# A nanobody against a bacterial core-binding domain

The starting design was a 123-residue nanobody that sat against the helices of a bacterial core-binding (CB) domain-containing protein, using both its CDR loops and its framework.

Target sequence: MAEIDSADVRNAESTRRWLSSRQDLWGASANNDTLIETLTRFCQFAGKSPDEMVDDCLRPGKAGETLTLRTRARRQYMDLIELFEGAVRSRPQGNIARSFLIHNGIAMNPGILP

Starting nanobody: QVQLQESGGGLVQAGGSLRVSCAASGRTSSINIMAWFRQAPGKEREFLAAMLWDGSTYYGDSVRGRFTISRDYAKNSVDLQLDGLRPEDTAVYYCAAFLLGGRLSSGERLFYWGQGTQVTVSS

The predicted pose of the binder on its target:
Amino acid sequence: MAEIDSADVRNAESTRRWLSSRQDLWGASANNDTLIETLTRFCQFAGKSPDEMVDDCLRPGKAGETLTLRTRARRQYMDLIELFEGAVRSRPQGNIARSFLIHNGIAMNPGILP
Amino acid sequence: QVQLQESGGGLVQAGGSLRVSCAASGRTSSINIMAWFRQAPGKEREFLAAMLWDGSTYYGDSVRGRFTISRDYAKNSVDLQLDGLRPEDTAVYYCAAFLLGGRLSSGERLFYWGQGTQVTVSS
Repeated sequence: MAEIDSADVRNAESTRRWLSSRQDLWGASANNDTLIETLTRFCQFAGKSPDEMVDDCLRPGKAGETLTLRTRARRQYMDLIELFEGAVRSRPQGNIARSFLIHNGIAMNPGILP
Repeated sequence: QVQLQESGGGLVQAGGSLRVSCAASGRTSSINIMAWFRQAPGKEREFLAAMLWDGSTYYGDSVRGRFTISRDYAKNSVDLQLDGLRPEDTAVYYCAAFLLGGRLSSGERLFYWGQGTQVTVSS
């Protein structure tokens, strides 16, 4: 299996949306290296790019501007993140993965994270 | 689709041992990770152990050194050997499987849970 590259993760649209949303809402710092590293680890764990994960959970609505949540996919990503944080033994790394999805419009538990 | 069935739970005295098994059936060739969790009443679900397709193993901090995960490749089953059991280990033990390459748009699932097996440790 080809390894997902951190440069590709950094350049993904959903990653840019995540980091921009964090900046707008929380005033997050410009140093995002740890966030990108952790998201890359999660993408490698899942075998999915950032955009693929968002596409699994959201689909275009009737007008094409509105995105519709796929609740069964969201549930599966909630479970997968629980497995990831167990495997890496780090709740903070699991929360980084949750934050990525939250800032792309996919509610998690907890539903609000920086 | 994948079906997971746990077995081997039961009542055991403190200090004792038990082996729980998770048998997978269906399209098992896509399973990338099999894992064990547990949940006691009123507590959050807790990660115990995972085994990747390549045989790599991971353990939760609370059970490292006491629990051992192993795989029977011929049966596509994953067992968890529970040693040195204490009353605090009393819980429902759940098997889980994560599948690579699942296509959610076609109704396939990436993650499956078993129904659970009760482990009760008496003092």

Every structure and binding change here came from computer prediction, with nothing measured at the bench. Residues are numbered sequentially along each chain, without an antibody numbering scheme.

At the center, the nanobody's I33, F37, F47, F98 and F111 covered a hydrophobic patch formed by the target's F45, A46, L80, L83 and A87. Around it, the CDR3 backbone hydrogen-bonded to target Q76, binder R45 paired with target D79 and E82, and binder D61 paired with target R89.

## A50Y

We began in CDR2, where the small A50 grazed target L83. Introducing A50Y was predicted to lower binding sharply. The variant had no reliable pose, perhaps because a tyrosine ring could not fit so close to the central patch.

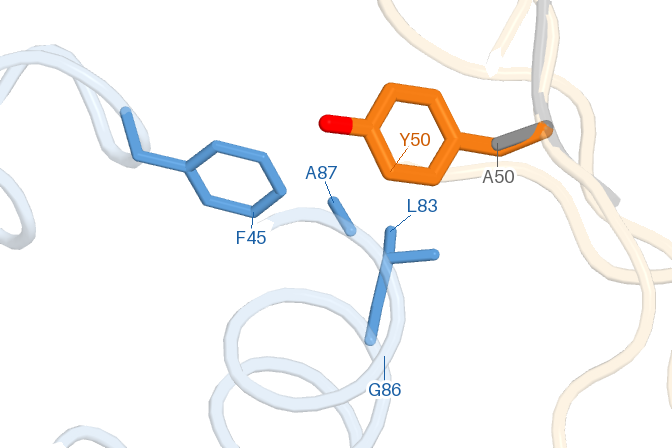
A50Y, overlaid on the earlier pose near target F45, L83, G86 and A87, with the old side chain gray, the new one orange and target residues blue. The close-ups each come from a single predicted structure, whose polar contacts are dashed; the text follows the consensus of the predictions, so the two can differ.

## G102V + L104K + R109H

In CDR3, G102 brushed target K48, L104 rested on target D56 and A73, and R109 lay against target Q76. Relative to the running best, modelled binding deteriorated greatly. No dependable pose emerged, and we could not single out any one replacement as the cause.

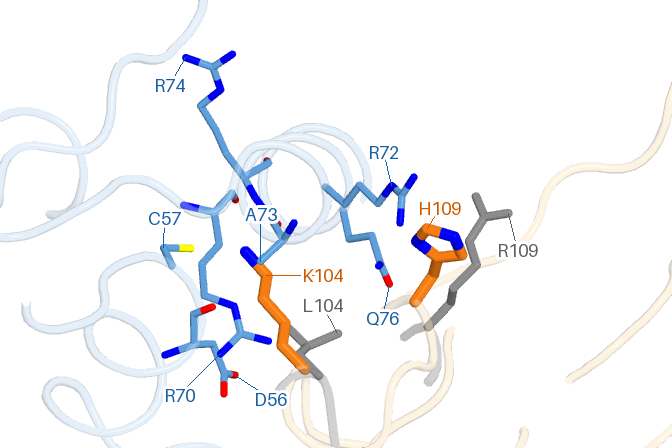
L104K and R109H, overlaid on the earlier pose near target D56, R72, A73 and Q76.

## L100V

L100, also in CDR3, leaned on the target's M1. The L100V variant's predicted engagement with the target intensified, making it the running best. Valine held no steady contact, but binder L104 and F111 now packed against target Q76. The shorter side chain may have let the loop settle.

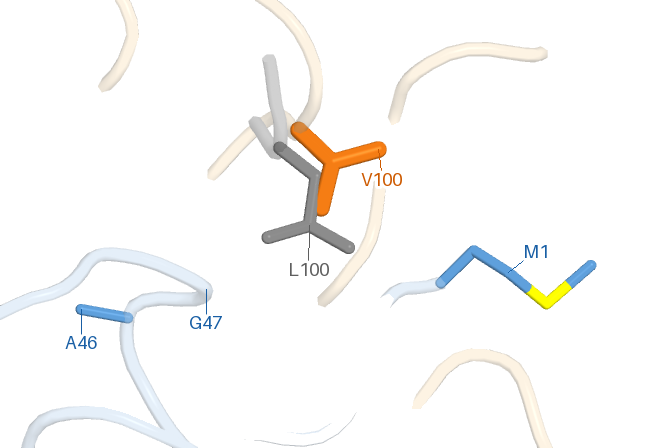
L100V beside target M1, A46 and G47.

## R103G

R103 in CDR3 only skimmed target K48. Introducing R103G raised computed binding, and we carried it forward. Glycine made no lasting contact, yet binder N32 gained a hydrogen bond to the backbone of target A46, binder L52 met target F45, and binder D61 packed against target R89. Meanwhile, binder G102 lost a backbone bond to target K48, and binder L104 left target Q76. Added flexibility, or removing a positive charge near a lysine, could explain the gain.

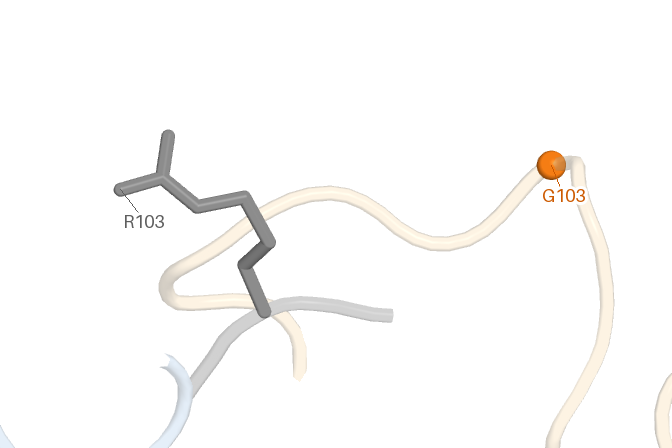
R103G, with the old binder overlaid on the new pose and no target residue close enough to draw.

## L99F

L99 in CDR3 had no steady contact with the target. Against the running best, predicted binding fell steeply with L99F, and no convincing pose remained. The contacts did not explain this, though the leucine may have supported the loop's shape.

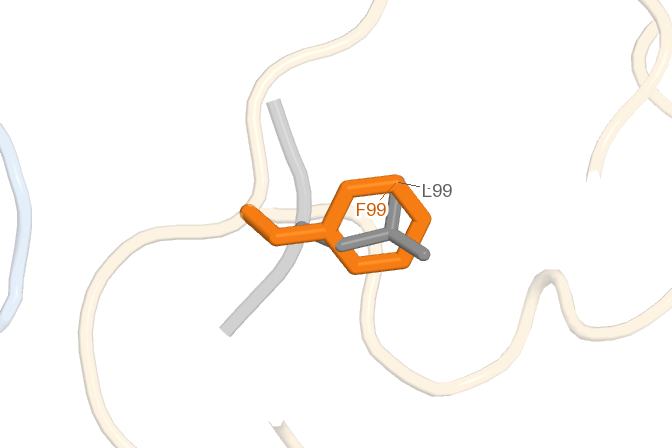
L99F, overlaid on the earlier pose, with no target residue in drawing range.

## L110E

L110 in CDR3 hydrogen-bonded to target Q76 through its backbone. The L110E variant's modelled engagement faded badly, leaving no trustworthy pose. Glutamate offers the same backbone atoms, so the side chain probably mattered for holding them in place.

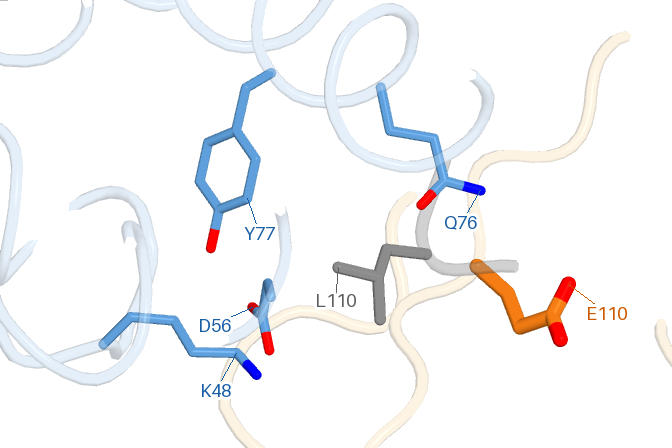
L110E near target K48, D56, Q76 and Y77.

## Y58L

Back in CDR2, Y58 lay against target F45 and A87. Introducing Y58L was expected to weaken binding severely. The complex could not be modelled with confidence, suggesting that leucine was a poor substitute for a broad ring at this edge of the patch.

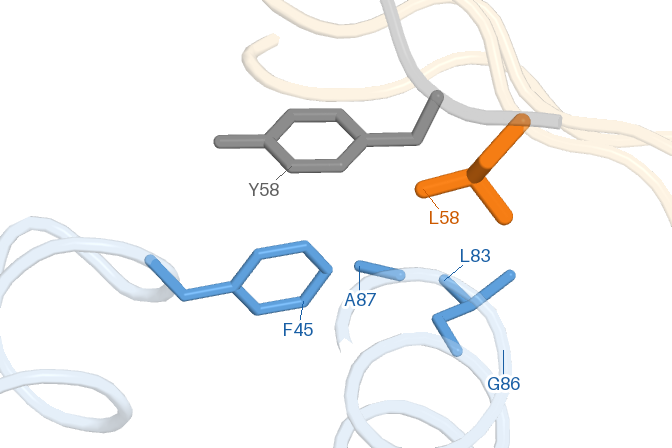
Y58L near target F45, L83, G86 and A87.

## F98K

F98 in CDR3 packed against target A46 and L80. With F98K, computed binding dropped far below the running best. Lysine kept those contacts and bonded to the backbone of target F45, but the pose shifted. Binder N32 lost its bonds to the backbone of target F45 and A46, and binder A35 left target L83. A flexible, charged chain probably filled this hydrophobic site less well than a ring.

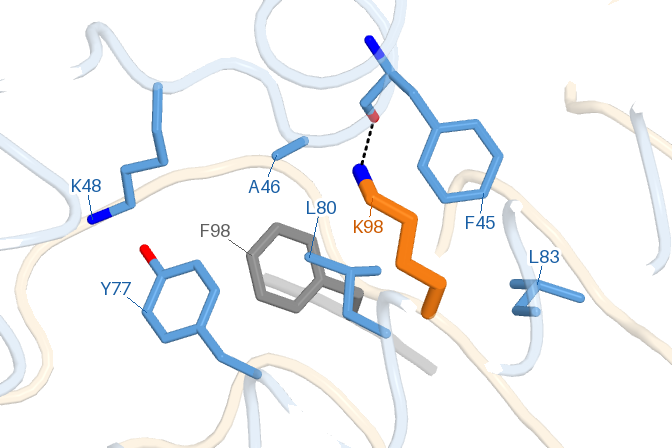
F98K among target F45, A46, K48, Y77 and L80.

## F111Y

F111 in CDR3 nestled against target Q76, D79, L80 and L83, with a backbone hydrogen bond to that glutamine. The F111Y variant's predicted engagement fell away sharply, with no reliable pose. Tyrosine adds only a hydroxyl, so this site seemed to lack either room or a partner for a polar group.

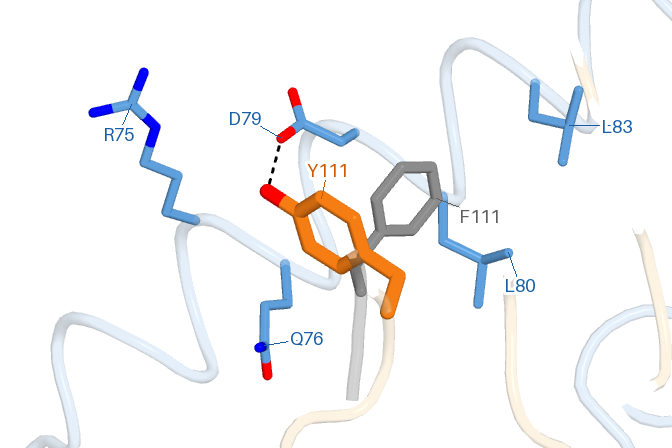
F111Y beside target Q76, D79, L80 and L83.

## V100I

V100 in CDR3 now lightly touched target M1, A46 and G47. Introducing V100I lowered modelled binding. Isoleucine only grazed target A46. Such faint contacts explained little, but valine had outperformed both larger side chains, hinting at a size preference.

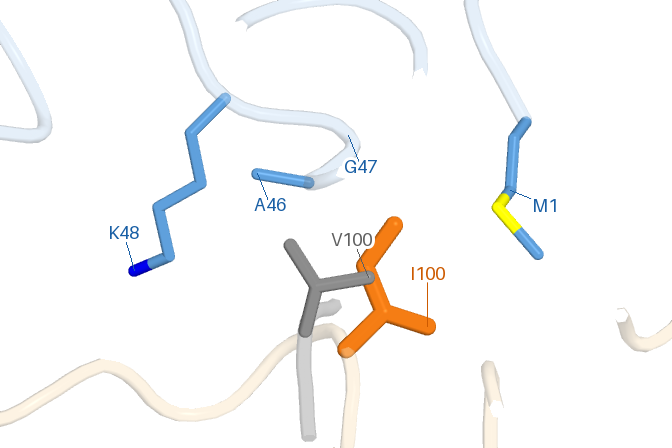
V100I near target M1, A46, G47 and K48.

## I33F + E108W + R109N

I33 in CDR1 rested on target F45 and L83. In CDR3, E108 had no steady partner, and R109 sat near the like-charged target R72. Compared with the running best, predicted binding deteriorated markedly, and no credible pose was found. Phenylalanine may have crowded the central patch, but either CDR3 replacement could also have been responsible.

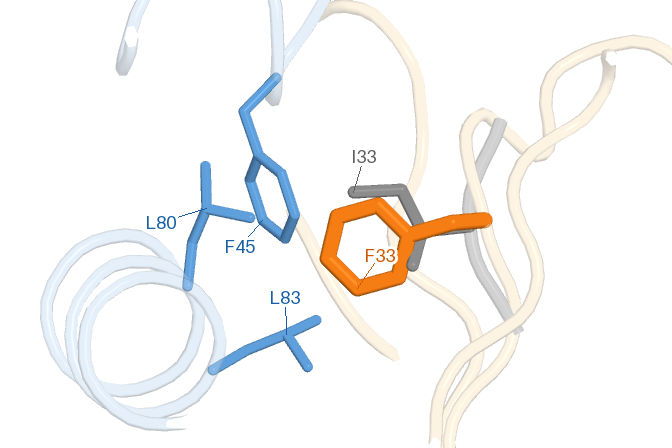
I33F, overlaid on the earlier pose near target F45, L80 and L83.

## F111H

We returned to F111, still seated against target Q76, D79, L80 and L83. The F111H variant's computed engagement weakened greatly, without a dependable pose. Histidine is smaller than phenylalanine and tyrosine larger, so their shared polarity was the likelier problem beside the target's leucines.

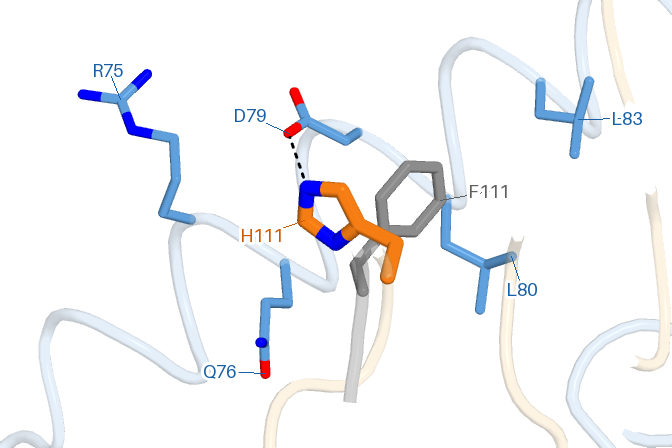
F111H beside target Q76, D79, L80 and L83.

## Y59W

Y59 in CDR2 hydrogen-bonded to target R89 through its backbone. Introducing Y59W left predicted binding about the same, and the running best stayed. The bond persisted, and binder V100 packed against target M1. The ring probably mattered little because the main chain made the contact.

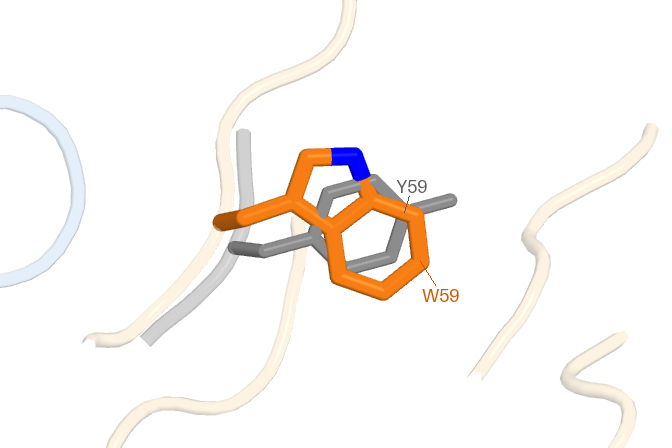
Y59W, with no target residue near enough to draw.

## N32R + G102R + L104F

N32 in CDR1 bonded to the backbone of target F45 and A46, while G102 and L104 in CDR3 now had no steady contacts. Modelled binding improved over the running best, and all three replacements were kept. Binder R32 extended the backbone bonding to target Q44 and packed against target A46 and G47. Binder F104 met target A73 and Q76, and binder R102 brushed target K48. Arginine suits the exposed carbonyls at a helix end, though its share of the gain was not isolated.

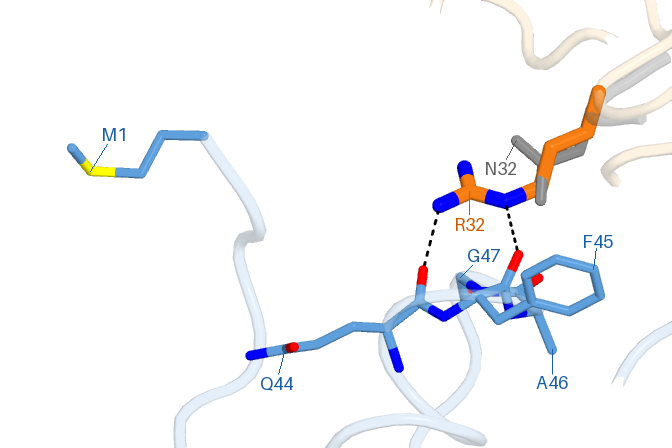
N32R near target Q44, F45, A46 and G47.

## F98W + F104E + S105A

Within CDR3, F98 lay on target A46 and L80, F104 on target A73 and Q76, and S105 grazed target R70. This variant's predicted engagement strengthened, and it became the running best.

Binder W98 kept the old contacts, added target K48 and Y77, and bonded to the backbone of target A46. Binder E104 packed against target R72 and A73, hydrogen-bonded to target Q76, and made a backbone bond to target D56. Binder A105 skimmed target D55, D56 and R70. Elsewhere, binder R32 lost its bond to target A46, and binder I33 left target L83. A larger ring and new hydrogen bonds plausibly helped, but the credit belonged to the set.

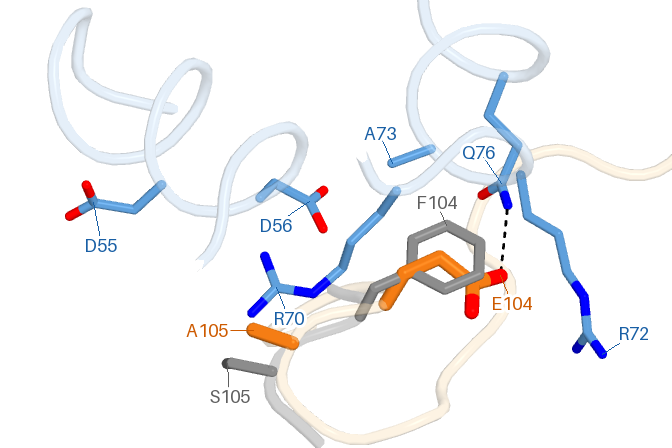
F104E and S105A near target D55, D56, R70, R72, A73 and Q76.

## A50I + G103F + L110I

A50 in CDR2 grazed target L83. In CDR3, G103 brushed target K48 and D56, and L110 kept its backbone bond to target Q76. Introducing these replacements sharply lowered computed binding.

Binder I50 packed against target F45, L83 and A87, and binder F103 against target D56, A73, Q76 and Y77. Binder I110 retained the backbone bond, and binder R102 formed a salt bridge with target E52. However, binder F47 lost its packing on target L83 and A87, as did binder D61 on target R89. The added bulk may have pried the framework away, although no single replacement could be blamed.

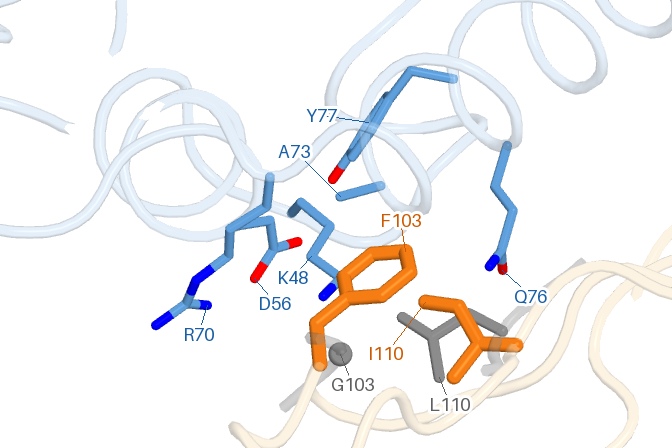
G103F and L110I near target K48, D56, A73, Q76 and Y77.

## What the predictions favored

The best design overall carried N32R + F98W + L100V + G102R + R103G + L104E + S105A. It had a confidently modelled interface and far better predicted binding than the start.

Final nanobody: QVQLQESGGGLVQAGGSLRVSCAASGRTSSIRIMAWFRQAPGKEREFLAAMLWDGSTYYGDSVRGRFTISRDYAKNSVDLQLDGLRPEDTAVYYCAAWLVGRGEASGERLFYWGQGTQVTVSS

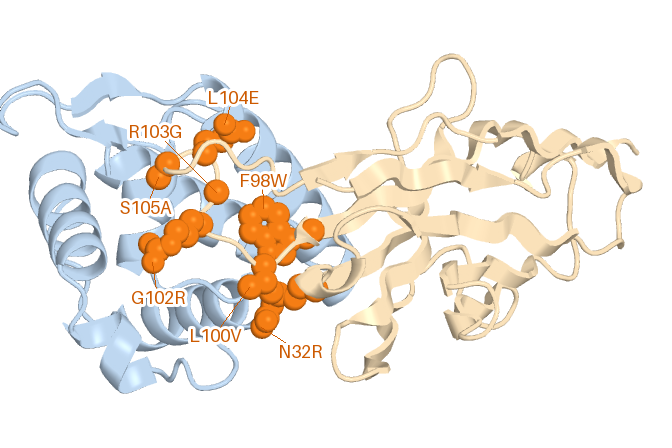
The final complex, with the target pale blue, the binder pale orange and side chains that differ from the start as orange spheres.

The predictions favored covering the target's hydrophobic patch with closely fitted side chains: phenylalanine at binder position 111, a large aromatic at 98 and tyrosine at 58, supported by binder I33, F37 and F47. At the rim, the best design placed a hydrogen-bond donor at binder 32 against the backbone of target Q44 and F45, and a polar partner at binder 104 for target Q76, though both arrived with other replacements. It preserved the CDR3 backbone bonds to target Q76 and the salt bridges from binder R45 and D61, which were never varied.

On the nanobody, the models preferred small residues at 50, 100 and 103, and leucine at 99 and 110. They disfavored polar rings at 111, lysine at 98 and extra bulk beside the central patch, where new contacts could come at the expense of established ones.